The starting design is a nanobody (VHH) modelled against a bacterial YdhG-like domain-containing protein, with all three CDRs gathered around one target helix and the neighbouring loops. All structures and binding effects here are computed rather than measured, and may be mistaken.

Target sequence: MKESAYKEVQVFIEKLGNTDSVKHQIIEASRRLVFENYPNAAERMMYGGILFSLEEDFGGVFAYKNHVSFEFSIGYQFNDPEKLLEGNGKYRRHVKIRCLDEVKTKKLDFFVKQAQMDDQ

Starting nanobody: QLQLVESGGGLVQAGGSMRLSCAASRNIANDFMGWHRQAPGKQRELVAKIVDRRTLYADSVKGRFTISRDNTKNTVYLQMNSLKVEDTAVYYCAAFAPETLETYWGQGTQVTVSS

Folding the sequences together gives this model.
Amino acid sequence: MKESAYKEVQVFIEKLGNTDSVKHQIIEASRRLVFENYPNAAERMMYGGILFSLEEDFGGVFAYKNHVSFEFSIGYQFNDPEKLLEGNGKYRRHVKIRCLDEVKTKKLDFFVKQAQMDDQ
Amino acid sequence: QLQLVESGGGLVQAGGSMRLSCAASRNIANDFMGWHRQAPGKQRELVAKIVDRRTLYADSVKGRFTISRDNTKNTVYLQMNSLKVEDTAVYYCAAFAPETLETYWGQGTQVTVSS
Repeated sequence: MKESAYKEVQVFIEKLGNTDSVKHQIIEASRRLVFENYPNAAERMMYGGILFSLEEDFGGVFAYKNHVSFEFSIGYQFNDPEKLLEGNGKYRRHVKIRCLDEVKTKKLDFFVKQAQMDDQ
Repeated sequence: QLQLVESGGGLVQAGGSMRLSCAASRNIANDFMGWHRQAPGKQRELVAKIVDRRTLYADSVKGRFTISRDNTKNTVYLQMNSLKVEDTAVYYCAAFAPETLETYWGQGTQVTVSS
């Protein structure tokens, strides 16, 4: 998936591609994982990054100075046997991704797959 | 690697119940386990998935199907209640292994729901 159907998101992605190739690659890989798992998800610009939703917001990807953060709204509930999730809040957790290889080594797909699951 | 063997399929009347089992060749406590199905002429679709205590169901089976696991037996189950003719499909067990980020599939088991 290369283009967003949402103008503000597409503008952000194109600008990032011209200014920071590494962060651009990480964000595109993150978007690909989200839409592969949730083809009907929506995306919008919020807080300087991309927020993903189905019926509710479930996560987002944000470019910071030294990394990309993928945030999970209910990350506190996630199965995380390697303790890769970060965050001190009550509900939100994130992973910090500094290069494209870390999309895999920090198991982003494993956490994205949990974003819409219910606790039993 | 990881071998998955489904069992429990067969013929059942509409409104009936059936339980599918999926035996794994190793410990699956940290894997995503799931059931998919493929009806004739249709694409394979997710039915249910589970990791630890967390689950997700397709809308078409919510309230009728229950996924569960027994980690002491390395087995995942799909309890199917209130079966409908449209539930007729080959049901596949799947595992997504966090260590390899790869998906493993079973051979499938046929479920046929007759009216």

Numbering runs sequentially along each chain and follows no antibody scheme. The binder's F32, V51 and F96 surround target F110 on that helix. CDR2 also follows the target's tail, M117 to Q120, while CDR3 reaches target K104 and K107. Each design is built on the best so far, called the current lead, and compared with it.

## Design 1: positions 30 and 52

The substitutions are N to I at position 30 in CDR1 and D to G at position 52 in CDR2. The original residues touch target P81 and N79, respectively. Predicted binding is greatly reduced, and the complex cannot be modelled reliably. Glycine may loosen CDR2, but either change could be responsible.

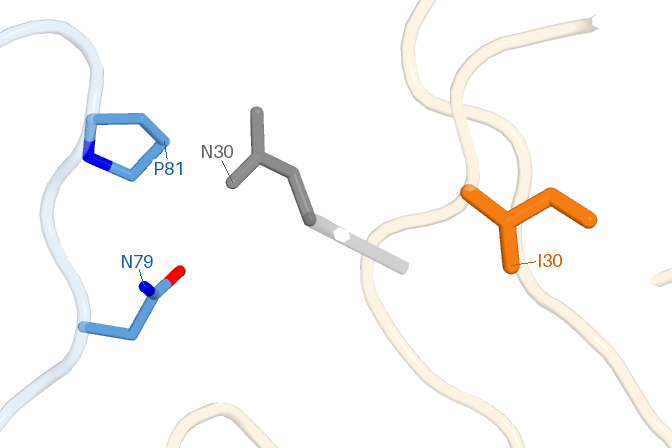
N to I at position 30, overlaid on the earlier pose, with the old side chain gray, the new one orange, and target N79 and P81 blue. In every panel, a dashed line is a polar contact in that particular model; the text follows the consensus of the predictions, so the two can differ.

## Design 2: position 49

K to Y at position 49 replaces a CDR2 lysine that hydrogen-bonds to the backbone of target K113 and lies against M117. The calculation strongly disfavors it. No dependable pose emerges, but a rigid ring probably cannot reproduce lysine's flexible reach to the backbone.

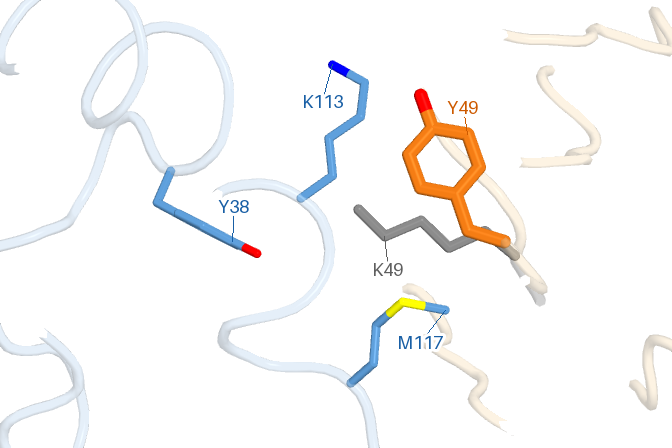
K to Y at position 49, with target Y38, K113 and M117.

## Design 3: positions 30 and 99

N to T at position 30 accompanies E to D at position 99 in CDR3. The asparagine rests on target P81, and the glutamate grazes K107. Predicted binding is essentially unchanged, so neither is kept. The threonine only brushes target F110, the aspartate sits near the like-charged E82, and binder R54 gains a hydrogen bond to the backbone of target Q77. These small shifts may cancel.

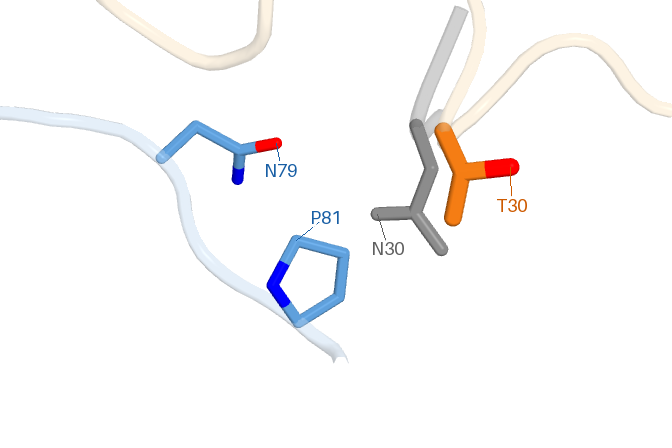
N to T at position 30, with target N79 and P81.

## Design 4: position 99

Here E to D at position 99 comes alone, shortening the side chain that skims target K107. It scores level with the current lead, which stays. The aspartate forms a salt bridge with target K107 but approaches E82, and binder P98 loses its backbone hydrogen bond to K107. The costs plausibly offset the new attraction.

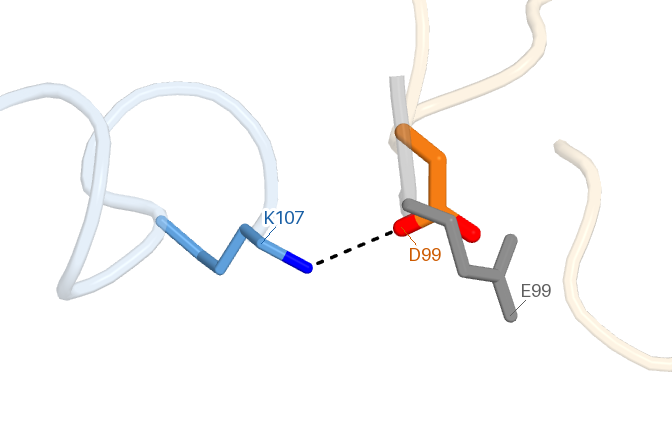
E to D at position 99, with target K107.

## Design 5: position 98

P to V at position 98 alters a CDR3 residue that leans on target F110 and hydrogen-bonds through its backbone to K107. This design is predicted to bind much more tightly and becomes the current lead.

Valine keeps both contacts. Binder E99 adds a backbone hydrogen bond to target K107, and binder L101 settles against the same lysine. Target M117 exchanges contact with binder V51 for L56. Removing proline's constraint may let CDR3 fit more closely.

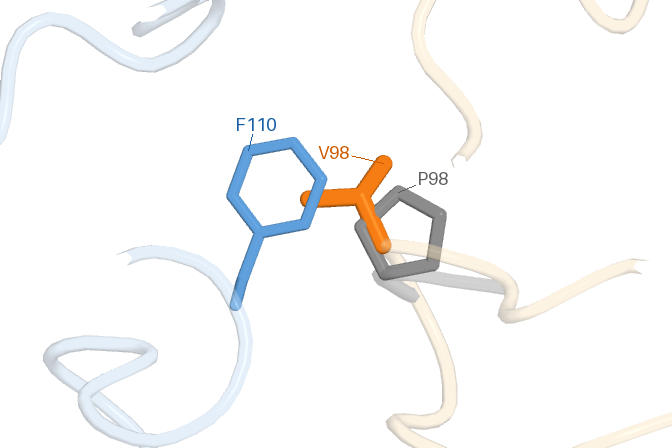
P to V at position 98, with target F110.

## Design 6: positions 51 and 52

CDR2 receives V to E at position 51 and D to L at position 52. Both old residues contact target N79, and the valine also meets F110 and Q114. The pair scores far below the current lead and yields no trustworthy pose. Burying a charge beside target F110 is a likely cost, though the leucine may contribute.

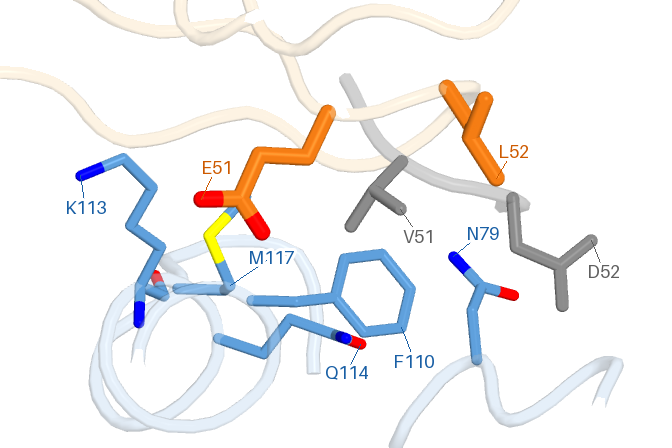
V to E at position 51 and D to L at position 52, with target N79, F110 and Q114.

## Design 7: position 101

L to V at position 101 trims a CDR3 side chain lying along target K104 and K107. Predicted binding is sharply reduced. Valine still touches both lysines, but binder E99 loses its backbone hydrogen bond to K107. Leucine's length may support the loop, although the contacts hardly explain so large a drop.

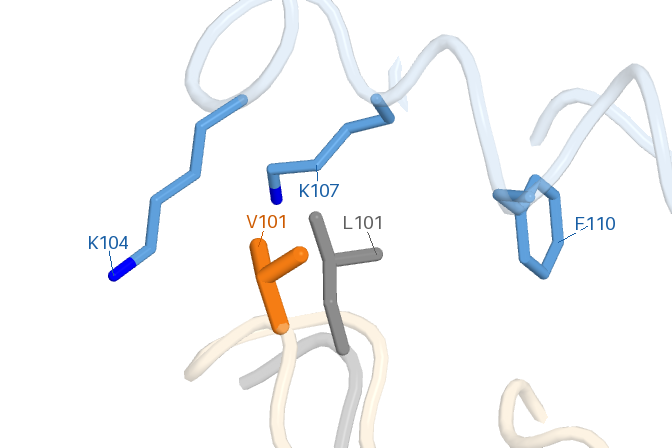
L to V at position 101, with target K104, K107 and F110.

## Design 8: positions 54 and 55

This design makes R to H at position 54 and T to R at position 55, both in CDR2. The original arginine touches target Q77, F78 and M117, hydrogen-bonds to the backbones of Q114 and M117, and forms a salt bridge with D119. The threonine pairs backbone to backbone with target D118 and contacts Q120.

The result is predicted to bind much more weakly. Both new residues make hydrogen bonds, but histidine gives up target F78, the salt bridge and the bonds to Q114 and M117. Losing arginine's reach and charge probably outweighs the gains.

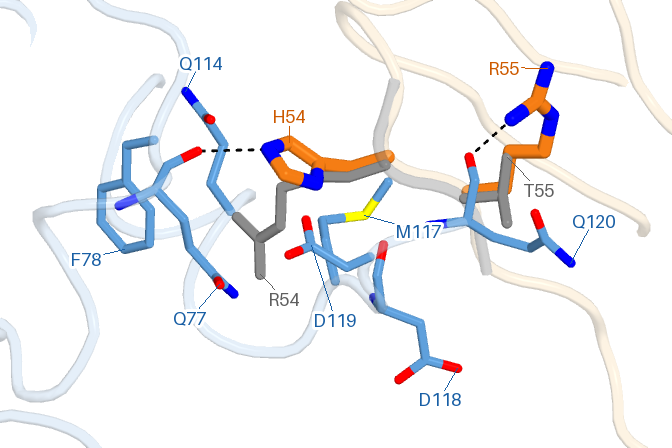
R to H at position 54 and T to R at position 55, with target Q77, F78, Q114 and M117 through Q120.

## Design 9: positions 30 and 55

N to F at position 30 is paired with T to K at position 55, replacing residues that touch target P81 and Q120, respectively. The calculation disfavors the pair. Phenylalanine keeps target P81 and adds a backbone hydrogen bond to N79, while lysine keeps the backbone bond to D118 but loses Q120. Target D118 also gains partners elsewhere, so the contacts give no clear explanation.

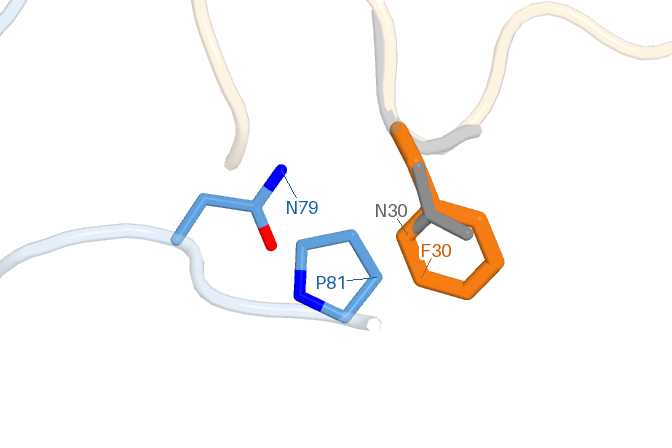
N to F at position 30, with target N79 and P81.

## Design 10: positions 32 and 51

F to M at position 32 in CDR1 comes with V to D at position 51. Both original residues meet target F110 and Q114, and the phenylalanine also covers K113 and M117. Predicted binding falls steeply, leaving the pose uncertain. As in design 6, an acid at position 51 is suspect, but neither design isolates it.

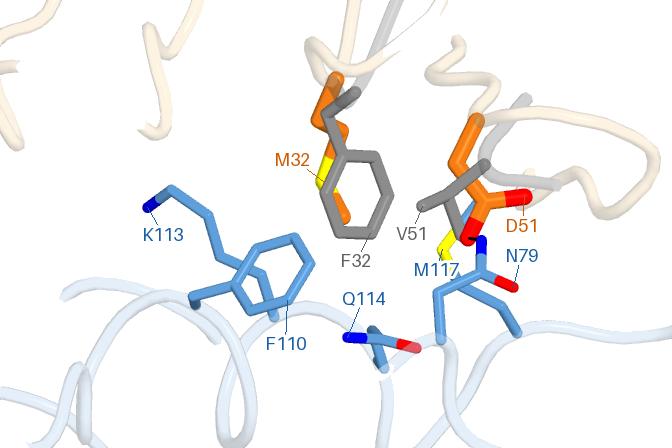
F to M at position 32 and V to D at position 51, with target F110, K113, Q114 and M117.

## Design 11: position 54

R to H at position 54 now stands alone, replacing the arginine that links target Q77 and F78 with Q114, M117 and D119. It scores far below the current lead. The binder cannot be placed with confidence, but the result suggests that the shorter, mostly neutral histidine could account for the loss in design 8.

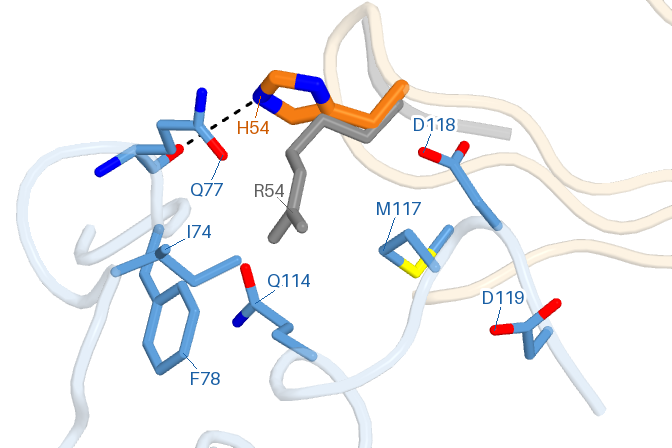
R to H at position 54, with target Q77, F78, Q114, M117 and D119.

## Design 12: positions 52 and 98

The substitutions are D to S at position 52, which touches target N79, and V to Y at position 98, which contacts F110 and K107. Predicted binding is improved, and both carry forward in the current lead.

Serine stays against target N79. Tyrosine retains valine's contacts, extends across target P81, E82 and K107, and hydrogen-bonds to E82. A broad ring with a polar tip seems suited to this partly nonpolar, partly charged patch.

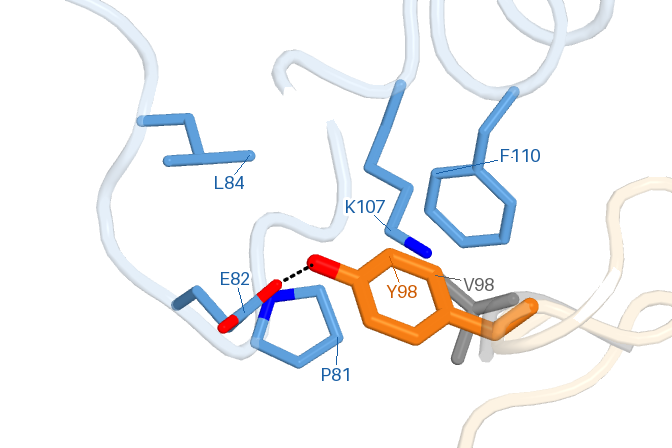
V to Y at position 98, with target P81, E82, L84, K107 and F110.

## Design 13: position 98

Y to V at position 98 removes the ring spanning target P81, E82, K107 and F110, while binder S52 stays. The reversal is strongly disfavored by the calculation. Valine retains only target F110 and the backbone bond to K107. This isolates the tyrosine and points to it as the source of the gain in design 12.

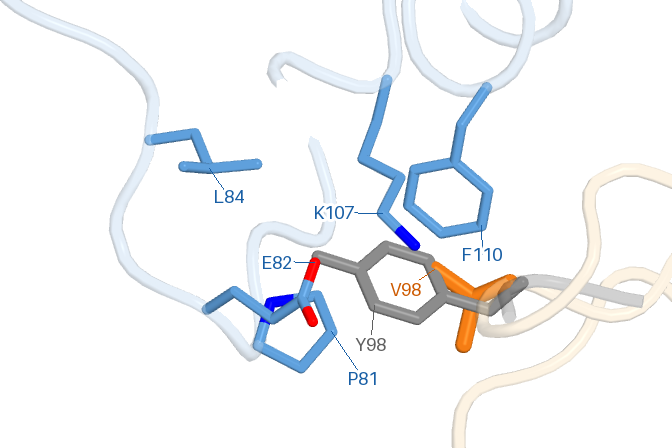
Y to V at position 98, with target P81, E82, L84, K107 and F110.

## Design 14: position 32

F to Y at position 32 adds a hydroxyl to the ring nestled among target F110, K113, Q114 and M117. The design is predicted to bind more weakly. Tyrosine hydrogen-bonds to the backbone of target K113 but loses F110 and Q114. Accommodating a polar group here may cost more than the bond returns.

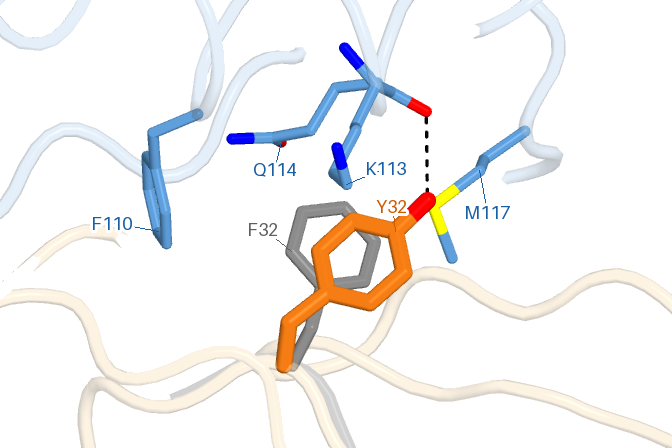
F to Y at position 32, with target F110, K113, Q114 and M117.

## Design 15: position 54

R to E at position 54 reverses the charge of a residue now hydrogen-bonded to target Q77, Q114 and M117. Predicted binding is greatly reduced. Glutamate loses those bonds and lies near target D118, while binder F32 and K49 lose contact with M117. Charge repulsion and missing hydrogen-bond donors are the likely causes.

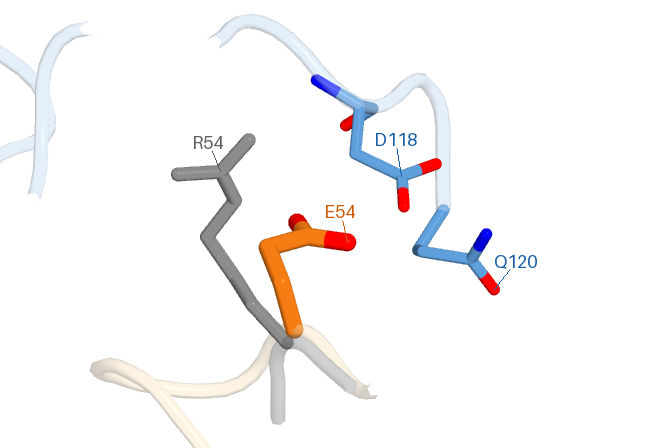
R to E at position 54, with the old binder overlaid on the new pose beside target D118 and Q120.

## Design 16: position 30

N to W at position 30 puts a large ring where asparagine touches target P81. The calculation shows no real preference, so asparagine stays. Tryptophan reaches both target P81 and E82, but binder R54 loses its F78 contact and its hydrogen bond to Q77. Extra surface at this position seems to buy little.

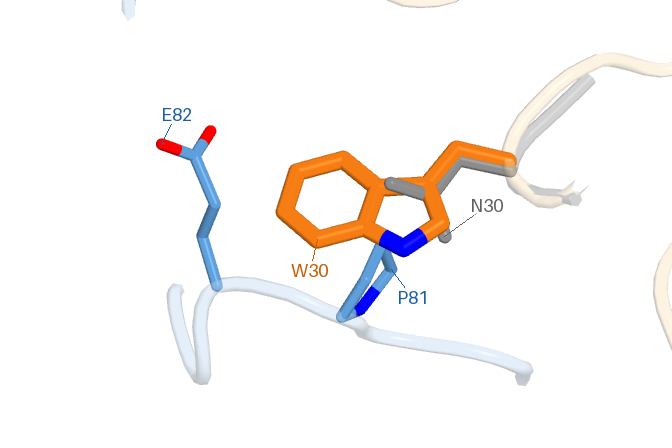
N to W at position 30, with target P81 and E82.

## Design 17: position 99

E to D at position 99 returns, now that the glutamate's backbone hydrogen-bonds to target K107. Predicted binding is about the same, and the current lead stands. Aspartate keeps only a glancing contact with that lysine, suggesting that the bond is dispensable here and may not explain designs 5 and 7 either.

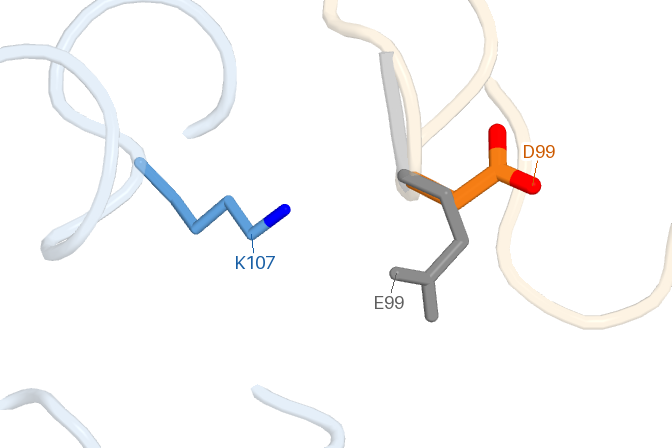
E to D at position 99, with target K107.

## Design 18: positions 32 and 57

F to L at position 32 joins Y to A at position 57 in CDR2. The phenylalanine contacts target F110, K113, Q114 and M117, whereas the tyrosine scarcely reaches Q120. This design scores above the current lead and replaces it.

Leucine touches only target K113. However, target D118 gains a hydrogen bond from the alanine's backbone and a salt bridge with framework K62, and binder K49 bonds to the backbone of target Q116. Smaller side chains may let the tail settle differently, despite hydrogen bonds lost at binder R54 and T55. Neither substitution can be credited alone.

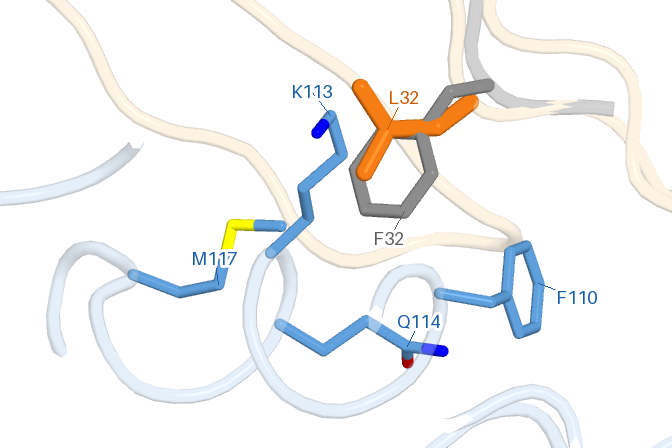
F to L at position 32, with target F110, K113, Q114 and M117.

## What the predictions favor

Design 18 is the best overall and is predicted to bind far more tightly than the start. It differs by carrying L32, S52, A57 and Y98.

Final nanobody: QLQLVESGGGLVQAGGSMRLSCAASRNIANDLMGWHRQAPGKQRELVAKIVSRRTLAADSVKGRFTISRDNTKNTVYLQMNSLKVEDTAVYYCAAFAYETLETYWGQGTQVTVSS

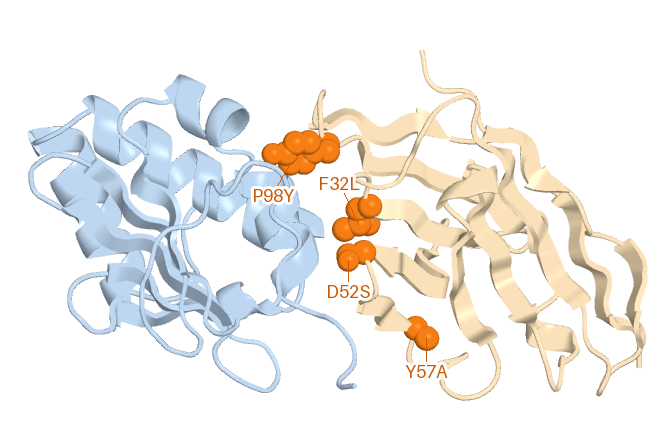
The final complex, with the target pale blue, the binder pale orange, and side chains that differ from the start as orange spheres.

In CDR3, the predictions favor tyrosine at position 98, bridging target F110 and the loop at P81 and E82, and leucine over valine at 101, along K104 and K107. Binder F96 also covers the target helix but is never varied.

In CDR2, they favor long, positive hydrogen-bond donors, K49 and R54, that reach the target backbone. A nonpolar V51 and threonine at 55 also appear preferable, although both are changed only in pairs. Leucine at 32 in CDR1 is favored together with alanine at 57. Positions 30 and 99 tolerate some change but offer no predicted gain.

The calculation argues against tyrosine at 32 or 49, histidine or glutamate at 54, proline at 98 and, less certainly, an acid at 51. Overall, it favors a binder that keeps nonpolar side chains around target F110, offers donors to the backbone from K113 to M117, and keeps negative charge away from the acidic tail.